Researcher: The target is the major membrane immunogen of Atopostipes, a membrane-anchored lipoprotein, possibly just one domain of it. Its site combines helices and loops, and we begin with a 67-residue minibinder.

Target: MKKFLSVLFLSSALVLTGCGNEEAPEETPEDTAEDVQDDTTVETTEGLQDGSYRVEDLNFGETGWKEALEVTVADGEITEATWESKDEDGNDKIDDEDYQETMTNVDGLGPQDFIPDLEGQLVEKQDPADVEVVSGATHTSEKFQDYAQQLVDAAEEGNTETIEVDNAE

Starting binder: QSKIEQIFRFIIDPSIFQNLTKKDIEEYYEILLENIKKGIVPEEAKKYSPKELEKKLNKFYSAIILN

Here is the predicted structure of the unmutated complex.
């Protein structure tokens, strides 16, 4: 509420931003816009609010994994993305060396390769739709894109409530 | 050695990969699951319980088919 009042002063209330305010607002601000509105404070998506956002499976999938994505937004940008895949014993797929070796023998990569790739792509590209499917990990890549989009939508609203997904089939 | 036997050896020890394909795993998954439940497994698999073998098979299926 108090923060709302501060922000109100500028955000919702006035619109502010115009050059004036006066009309014409301050450049103050915005000057920044000079950044071509695009250089420093430019958001690659529509105004992500800072915070941590999480989506997770409610139940284990058909092969015994529960997956989750957490993103951190700072300065209107995604700065971290963490994908988890946990089995019923709480072990993470990325730490399962037999899984890594098995998948590598067949597909040439495993979770120790494609998980950091997907996470890094989201941080670099910002837009979940721009995250490319990792060959050999299509199912996980598509689920990652879907979960990332849900978190971007939540971040646009500042809604930090954990999202639970019923993906059992 | 048969495909069933090859897959059992691979799920127990991934380091001895023998050119199994995704199609092989899809074709034999249900048979392997049924054999585990009936105790029809190779000697090197007998040190594991049926539940342990089902878990290994399902993680193997996940790693090969469902990524």
């Amino acid at each position: 509420m108090k923060k709302f009042l501060s922000v109100l002063f500028l955000s919702s209330a006035l619109v502010l931003t115009g050059c004036g305010n006066e009309e014409a607002p301050e450049e103050t601000p915005e000057d920044t816009a000079e950044d071509v509105q695009d250089d420093t404070t430019v958001e690659t998506t529509e105004g992500l609010q800072d915070g941590s956002y999480r989506v997770e499976d409610l139940n284990f999938g058909e092969t015994g994994w529960k997956e989750a994505l957490e993103v951190t937004v700072a300065d209107g940008e995604i700065t971290e993305a963490t994908w988890e895949s946990k089995d019923e014993d709480g072990n993470d797929k990325i730490d399962d060396e037999d899984y890594q070796e098995t998948m590598t023998n067949v597909d040439g990569l495993g979770p120790q390769d494609f998980i950091p790739d997907l996470e890094g792509q989201l941080v670099e590209k910002q837009d979940p739709a721009d995250v490319e499917v990792v060959s050999g990990a299509t199912h996980t890549s598509e689920k990652f894109q879907d979960y990332a989009q849900q978190l971007v939508d939540a971040a646009e609203e500042g809604n930090t409530e954990t999202i639970e997904v019923d993906n059992a089939e | 050695q048969s495909k069933i036997e090859q897959i059992f050896r691979f799920i127990i020890d991934p380091s001895i990969f023998q050119n199994l394909t995704k199609k092989d795993i899809e074709e034999y998954y249900e048979i392997l699951l049924e054999n585990i439940k009936k105790g029809i497994v190779p000697e090197e698999a007998k040190k594991y319980s049926p539940k342990e073998l089902e878990k290994k098979l399902n993680k193997f299926y996940s790693a090969i088919i469902l990524n």

Modeller: On the target, Tyr99, Thr102, Met103 and Val106 form a helical surface, with Thr63, Trp65 and several aspartates nearby. All structures and binding effects here are computed by a predictive model, not measured.

Researcher: The first candidate is I64Q. The binder's Ile64, in helix 3, rests against target Thr102 and Val106.

Modeller: It underperforms badly in silico, and the model cannot place it reliably. A polar amide probably suits those methyl-bearing side chains poorly.

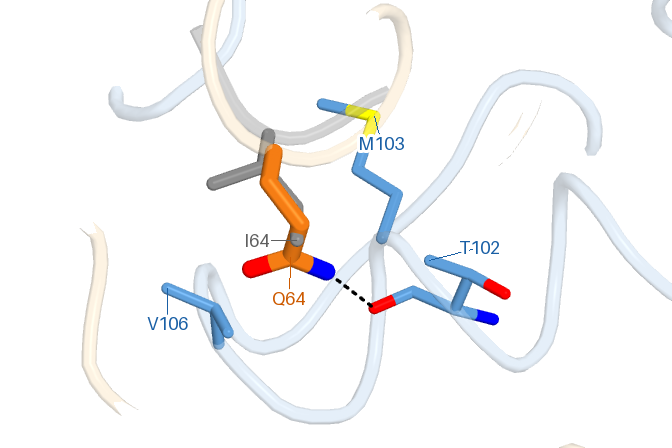
I64Q near target Thr102, Met103 and Val106, with the old side chain gray, the new one orange and target residues blue. Each close-up shows one of several predicted models, with close polar atoms joined by dashes; a bond that most other predictions lack is treated as absent in the text.

Researcher: What about K55H+A63W? Lys55 forms a salt bridge with target Asp89. Ala63 touches target Tyr99 and Thr102, its backbone hydrogen-bonding to Tyr99.

Modeller: The pair is predicted to diminish binding sharply, leaving the arrangement uncertain. Tryptophan may not fit and histidine may weaken the salt bridge, but their effects are inseparable here.

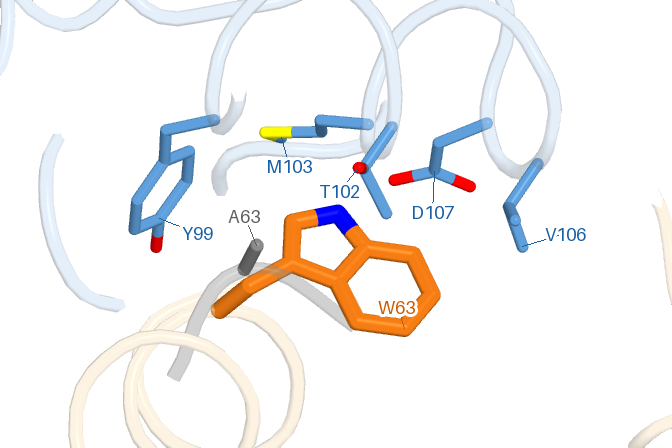
A63W beside target Tyr99, Thr102 and Met103.

Researcher: And S62A+N67S? Ser62 hydrogen-bonds to target Trp65 and Tyr99. The terminal Asn67 bonds to target Tyr99, touches Met103 and pairs backbone to backbone with Thr138, His139 and Thr140.

Modeller: This candidate is inferior by the score, with no dependable placement. Losing the hydroxyl or shortening the asparagine could each disrupt those bonds.

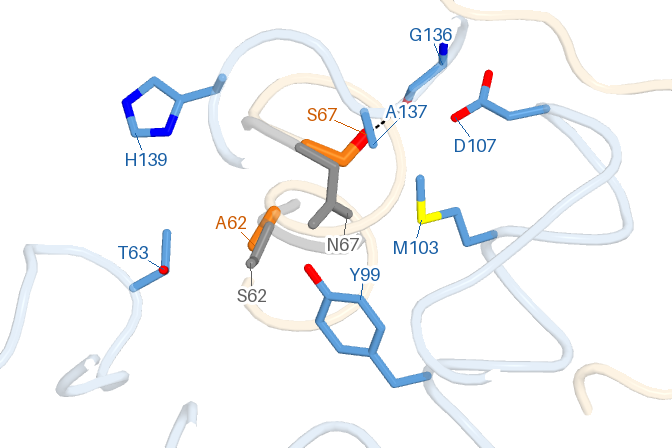
S62A+N67S with target Thr63, Tyr99, Met103 and His139.

Researcher: How does Q18K fare? Gln18 sits in a binder loop, without lasting target contact.

Modeller: It is level with the start in silico, so the start remains the running best. Lys18 finds no steady partner either, though the binder's Pro14 and Ser15 lose backbone hydrogen bonds.

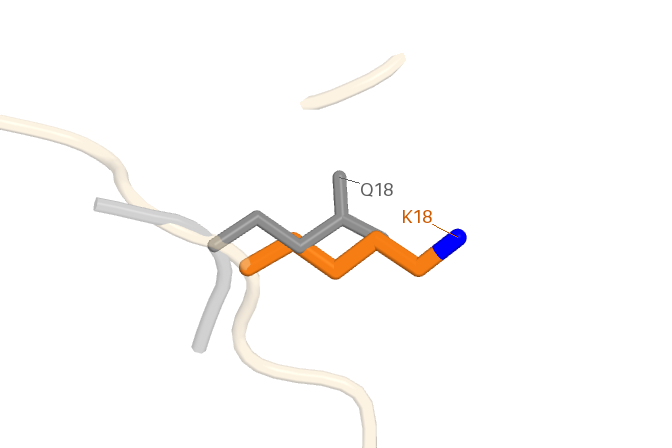
Q18K, with no target residue close enough to draw.

Researcher: Consider K59Y+I64W. Lys59 lies against target Trp65 and forms salt bridges with Asp87 and Asp96; Ile64 meets target Thr102 and Val106.

Modeller: The combination underperforms in silico. Tyr59 hydrogen-bonds to target Asp96 and the Tyr99 backbone, and Trp64 keeps isoleucine's partners, but the binder's Phe10 and Pro14 lose contacts. The added bulk may shift the binder.

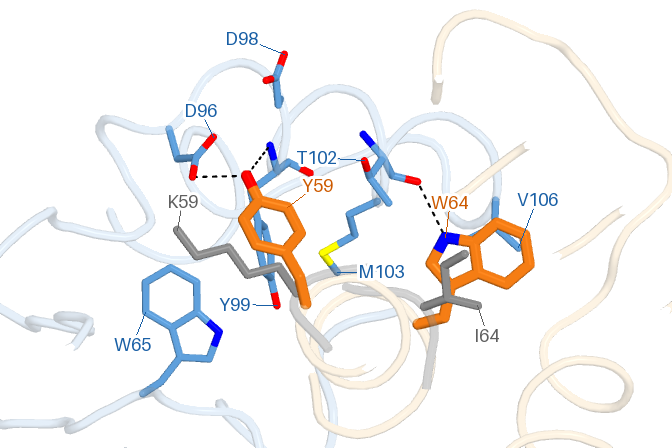
K59Y+I64W among target Asp96, Tyr99, Thr102 and Val106.

Researcher: What of S15N+F17L, in the binder's loop? Ser15's backbone bonds to target Glu101, and Phe17 covers target Asn105 and Val106.

Modeller: Together they are predicted to diminish binding. Asn15 only grazes Glu101, and Leu17 hardly reaches Asn105, suggesting that either mutation, or both, loosens the loop.

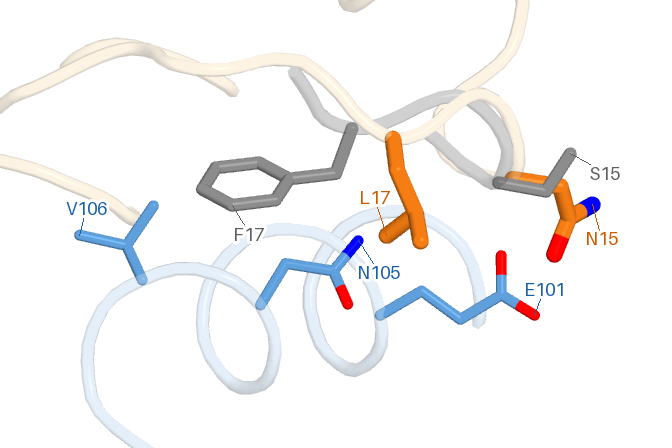
S15N+F17L near target Glu101, Asn105 and Val106.

Researcher: Take A63V, at the alanine against target Tyr99 and Thr102.

Modeller: It is far inferior by the score and yields no trustworthy complex. With the earlier tryptophan candidate, this suggests that little more than a methyl group fits there.

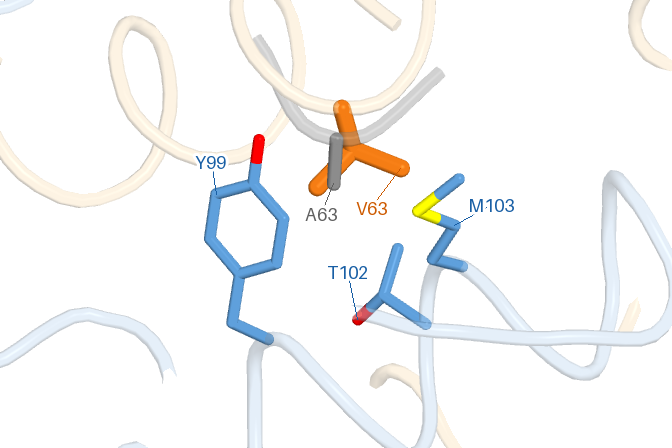
A63V beside target Tyr99, Thr102 and Met103.

Researcher: And F17W, replacing the ring over target Asn105 and Val106?

Modeller: Predicted binding is essentially unchanged, and the mutation is not kept. Trp17 holds Asn105 but not Val106, so another aromatic ring seems an adequate substitute.

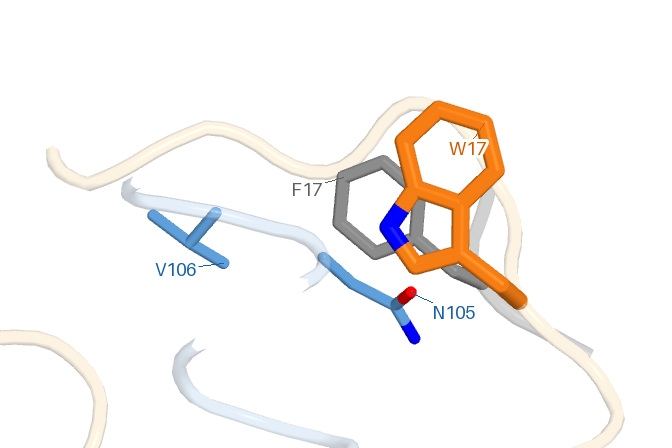
F17W with target Asn105 and Val106.

Researcher: F17T+N58Y changes that same phenylalanine, plus Asn58, which only brushes target Thr63.

Modeller: It underperforms the running best in silico. Tyr58 leans on target Thr63 and bonds to the Glu62 backbone, but Thr17 has no stable contact, and the binder's Ser15 and Ser62 lose hydrogen bonds. Removing the ring may matter, though the pairing prevents certainty.

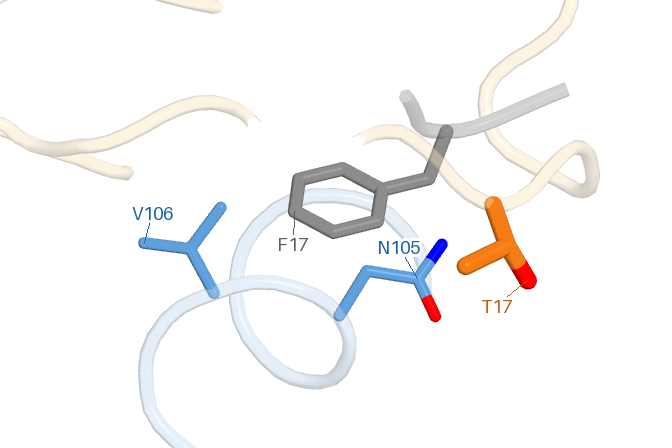
F17T near target Asn105 and Val106.

Researcher: What happens with S15N+N67Y? Ser15 bonds to target Glu101, while Asn67 engages target Tyr99, Met103 and the Thr138 to Thr140 backbone.

Modeller: It is predicted to diminish binding greatly, and its position is unresolved. Tyrosine may crowd the terminus, although Asn15 could contribute.

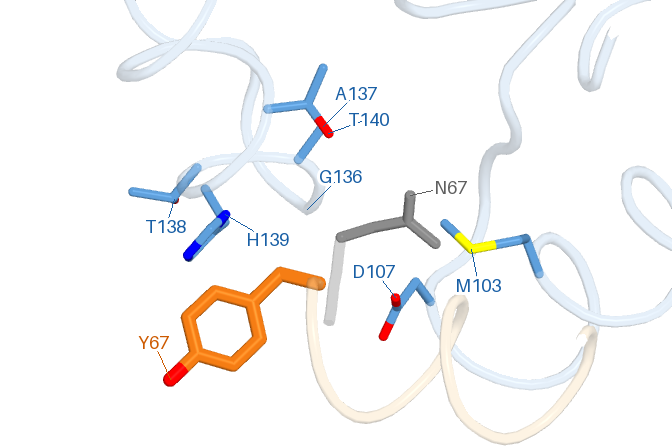
N67Y beside target Met103, Thr138, His139 and Thr140.

Researcher: And N67L alone, at that same hydrogen-bonding terminus?

Modeller: By the score it is far inferior, with no reliable docking. Leucine is about asparagine's size but lacks its amide, so side-chain hydrogen bonding probably matters here.

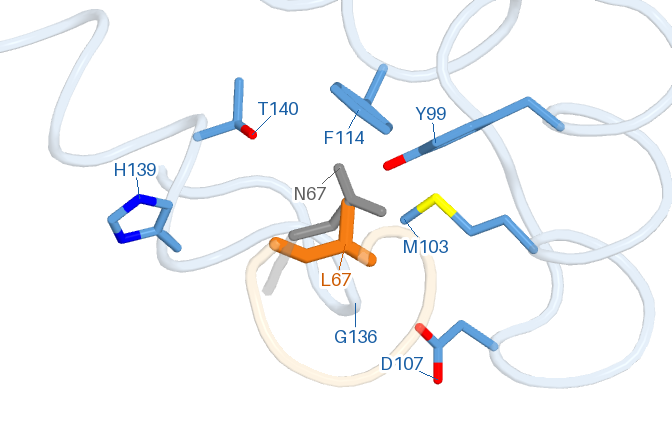
N67L among target Tyr99, Met103, Phe114 and Thr140.

Researcher: Now S62D+I64V. Ser62 touches target Thr63 and bonds to Trp65 and Tyr99; Ile64 contacts target Thr102 and Val106.

Modeller: This outperforms the start in silico and becomes the running best. Asp62 hydrogen-bonds to target Thr63 and Tyr99 and gains a salt bridge with Lys93. Val64 retains Val106, while the binder's Lys59 leaves target Trp65 and Asp87. The new charge pair is a plausible reason, but neither mutation is isolated.

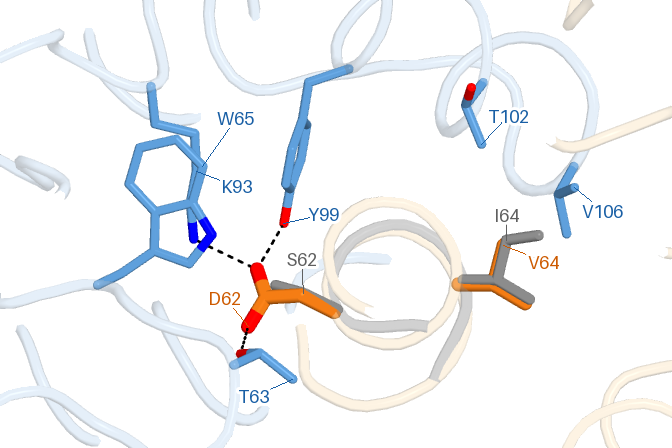
S62D+I64V with target Thr63, Lys93, Tyr99 and Val106.

Researcher: On that background, what about K59F? Lys59 now touches target Tyr99 and pairs with Asp96.

Modeller: It is predicted to boost binding and is carried forward. Phe59 settles against target Trp65 and Asp87, and the binder's Lys55 gains a salt bridge to Asp87. These contacts apparently outweigh the lost charge pair. The earlier tyrosine sat differently and came with I64W, so the two are not directly comparable.

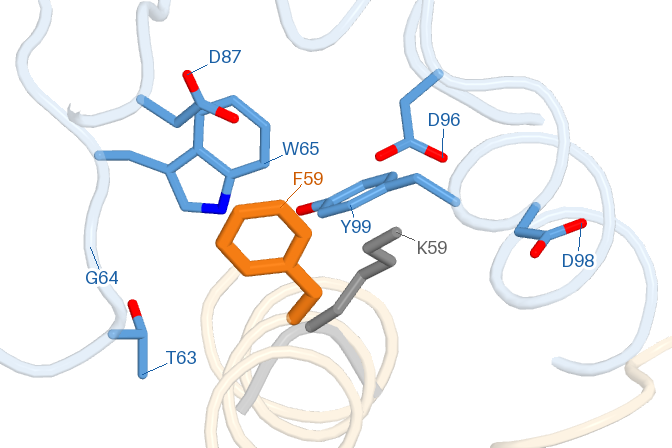
K59F near target Trp65, Asp87, Asp96 and Tyr99.

Researcher: How about P14L? Pro14 nestles against target Asp98 and Glu101, with a backbone bond to Asn105.

Modeller: It underperforms the running best by a wide margin in silico. Leu14 merely skims target Thr102, and the binder's Phe10, Ser15 and Phe17 lose contacts. Proline's rigidity likely shapes this loop.

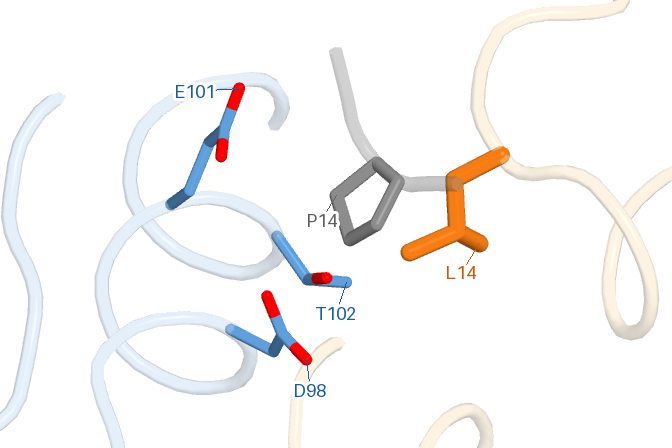
P14L beside target Asp98, Glu101 and Thr102.

Researcher: What does Q18K do in the present running best, where Gln18 still lacks a steady partner?

Modeller: This time it is predicted to diminish binding severely. Lys18 stays unengaged, while binder Pro14 loses target Asp98, binder Lys22 loses Val106, and binder Lys55 loses Asp87. Other contacts form, and the cause is unclear, but a neutral mutation need not stay neutral on another background.

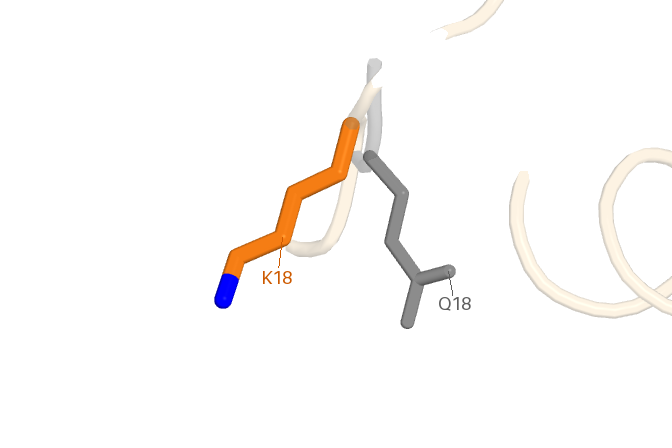
Q18K, without any target residue within drawing range.

Researcher: And F60M? Phe60, in helix 3, presses on target Thr102.

Modeller: It is superior by the score and becomes the running best. Met60 keeps Thr102, while binder Phe10 gains target Val106 and binder Pro14 gains Thr102. A slimmer, flexible side chain may let those residues settle closer.

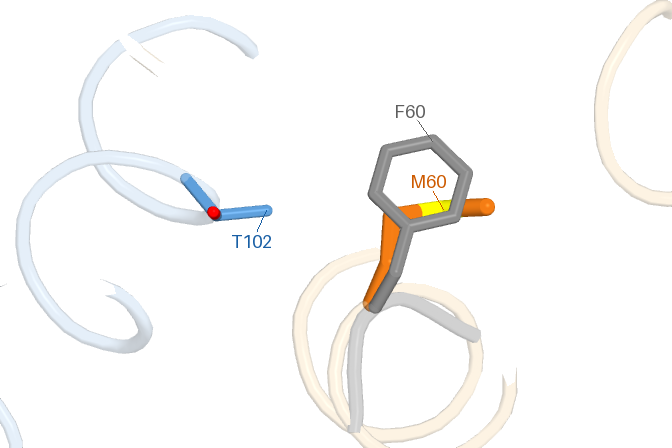
F60M beside target Thr102.

Researcher: Which design is best overall?

Modeller: The one carrying K59F+F60M+S62D+I64V. It far outperforms the start in silico, with a confidently predicted interface.

Final binder: QSKIEQIFRFIIDPSIFQNLTKKDIEEYYEILLENIKKGIVPEEAKKYSPKELEKKLNFMYDAVILN

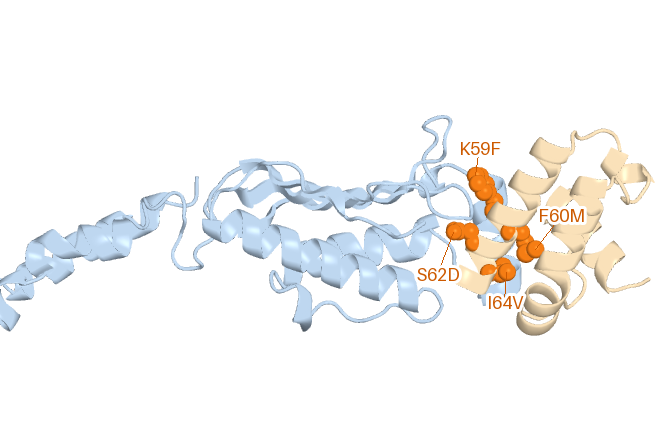
The final complex, with the target pale blue, the binder pale orange and side chains that differ from the start as orange spheres.

Researcher: So what does this target want from a binder?

Modeller: The predictions favor a close fit along binder helix 3: phenylalanine at 59 against target Trp65, methionine at 60 on Thr102, and alanine at 63 against Tyr99. They also favor aspartate at 62 facing target Lys93, together with a compact hydrophobic residue at 64 on Val106. The binder's Asn67 supplies hydrogen bonds at the terminus, and its Lys22 and Lys55 meet target aspartates.

Around the binder's first loop, they favor keeping Phe10, Pro14, Ser15 and an aromatic residue at 17 against the target's helical surface. They disfavor enlarging Ala63, putting glutamine at 64, replacing Pro14 or Asn67, and adding lysine at 18 to the improved design.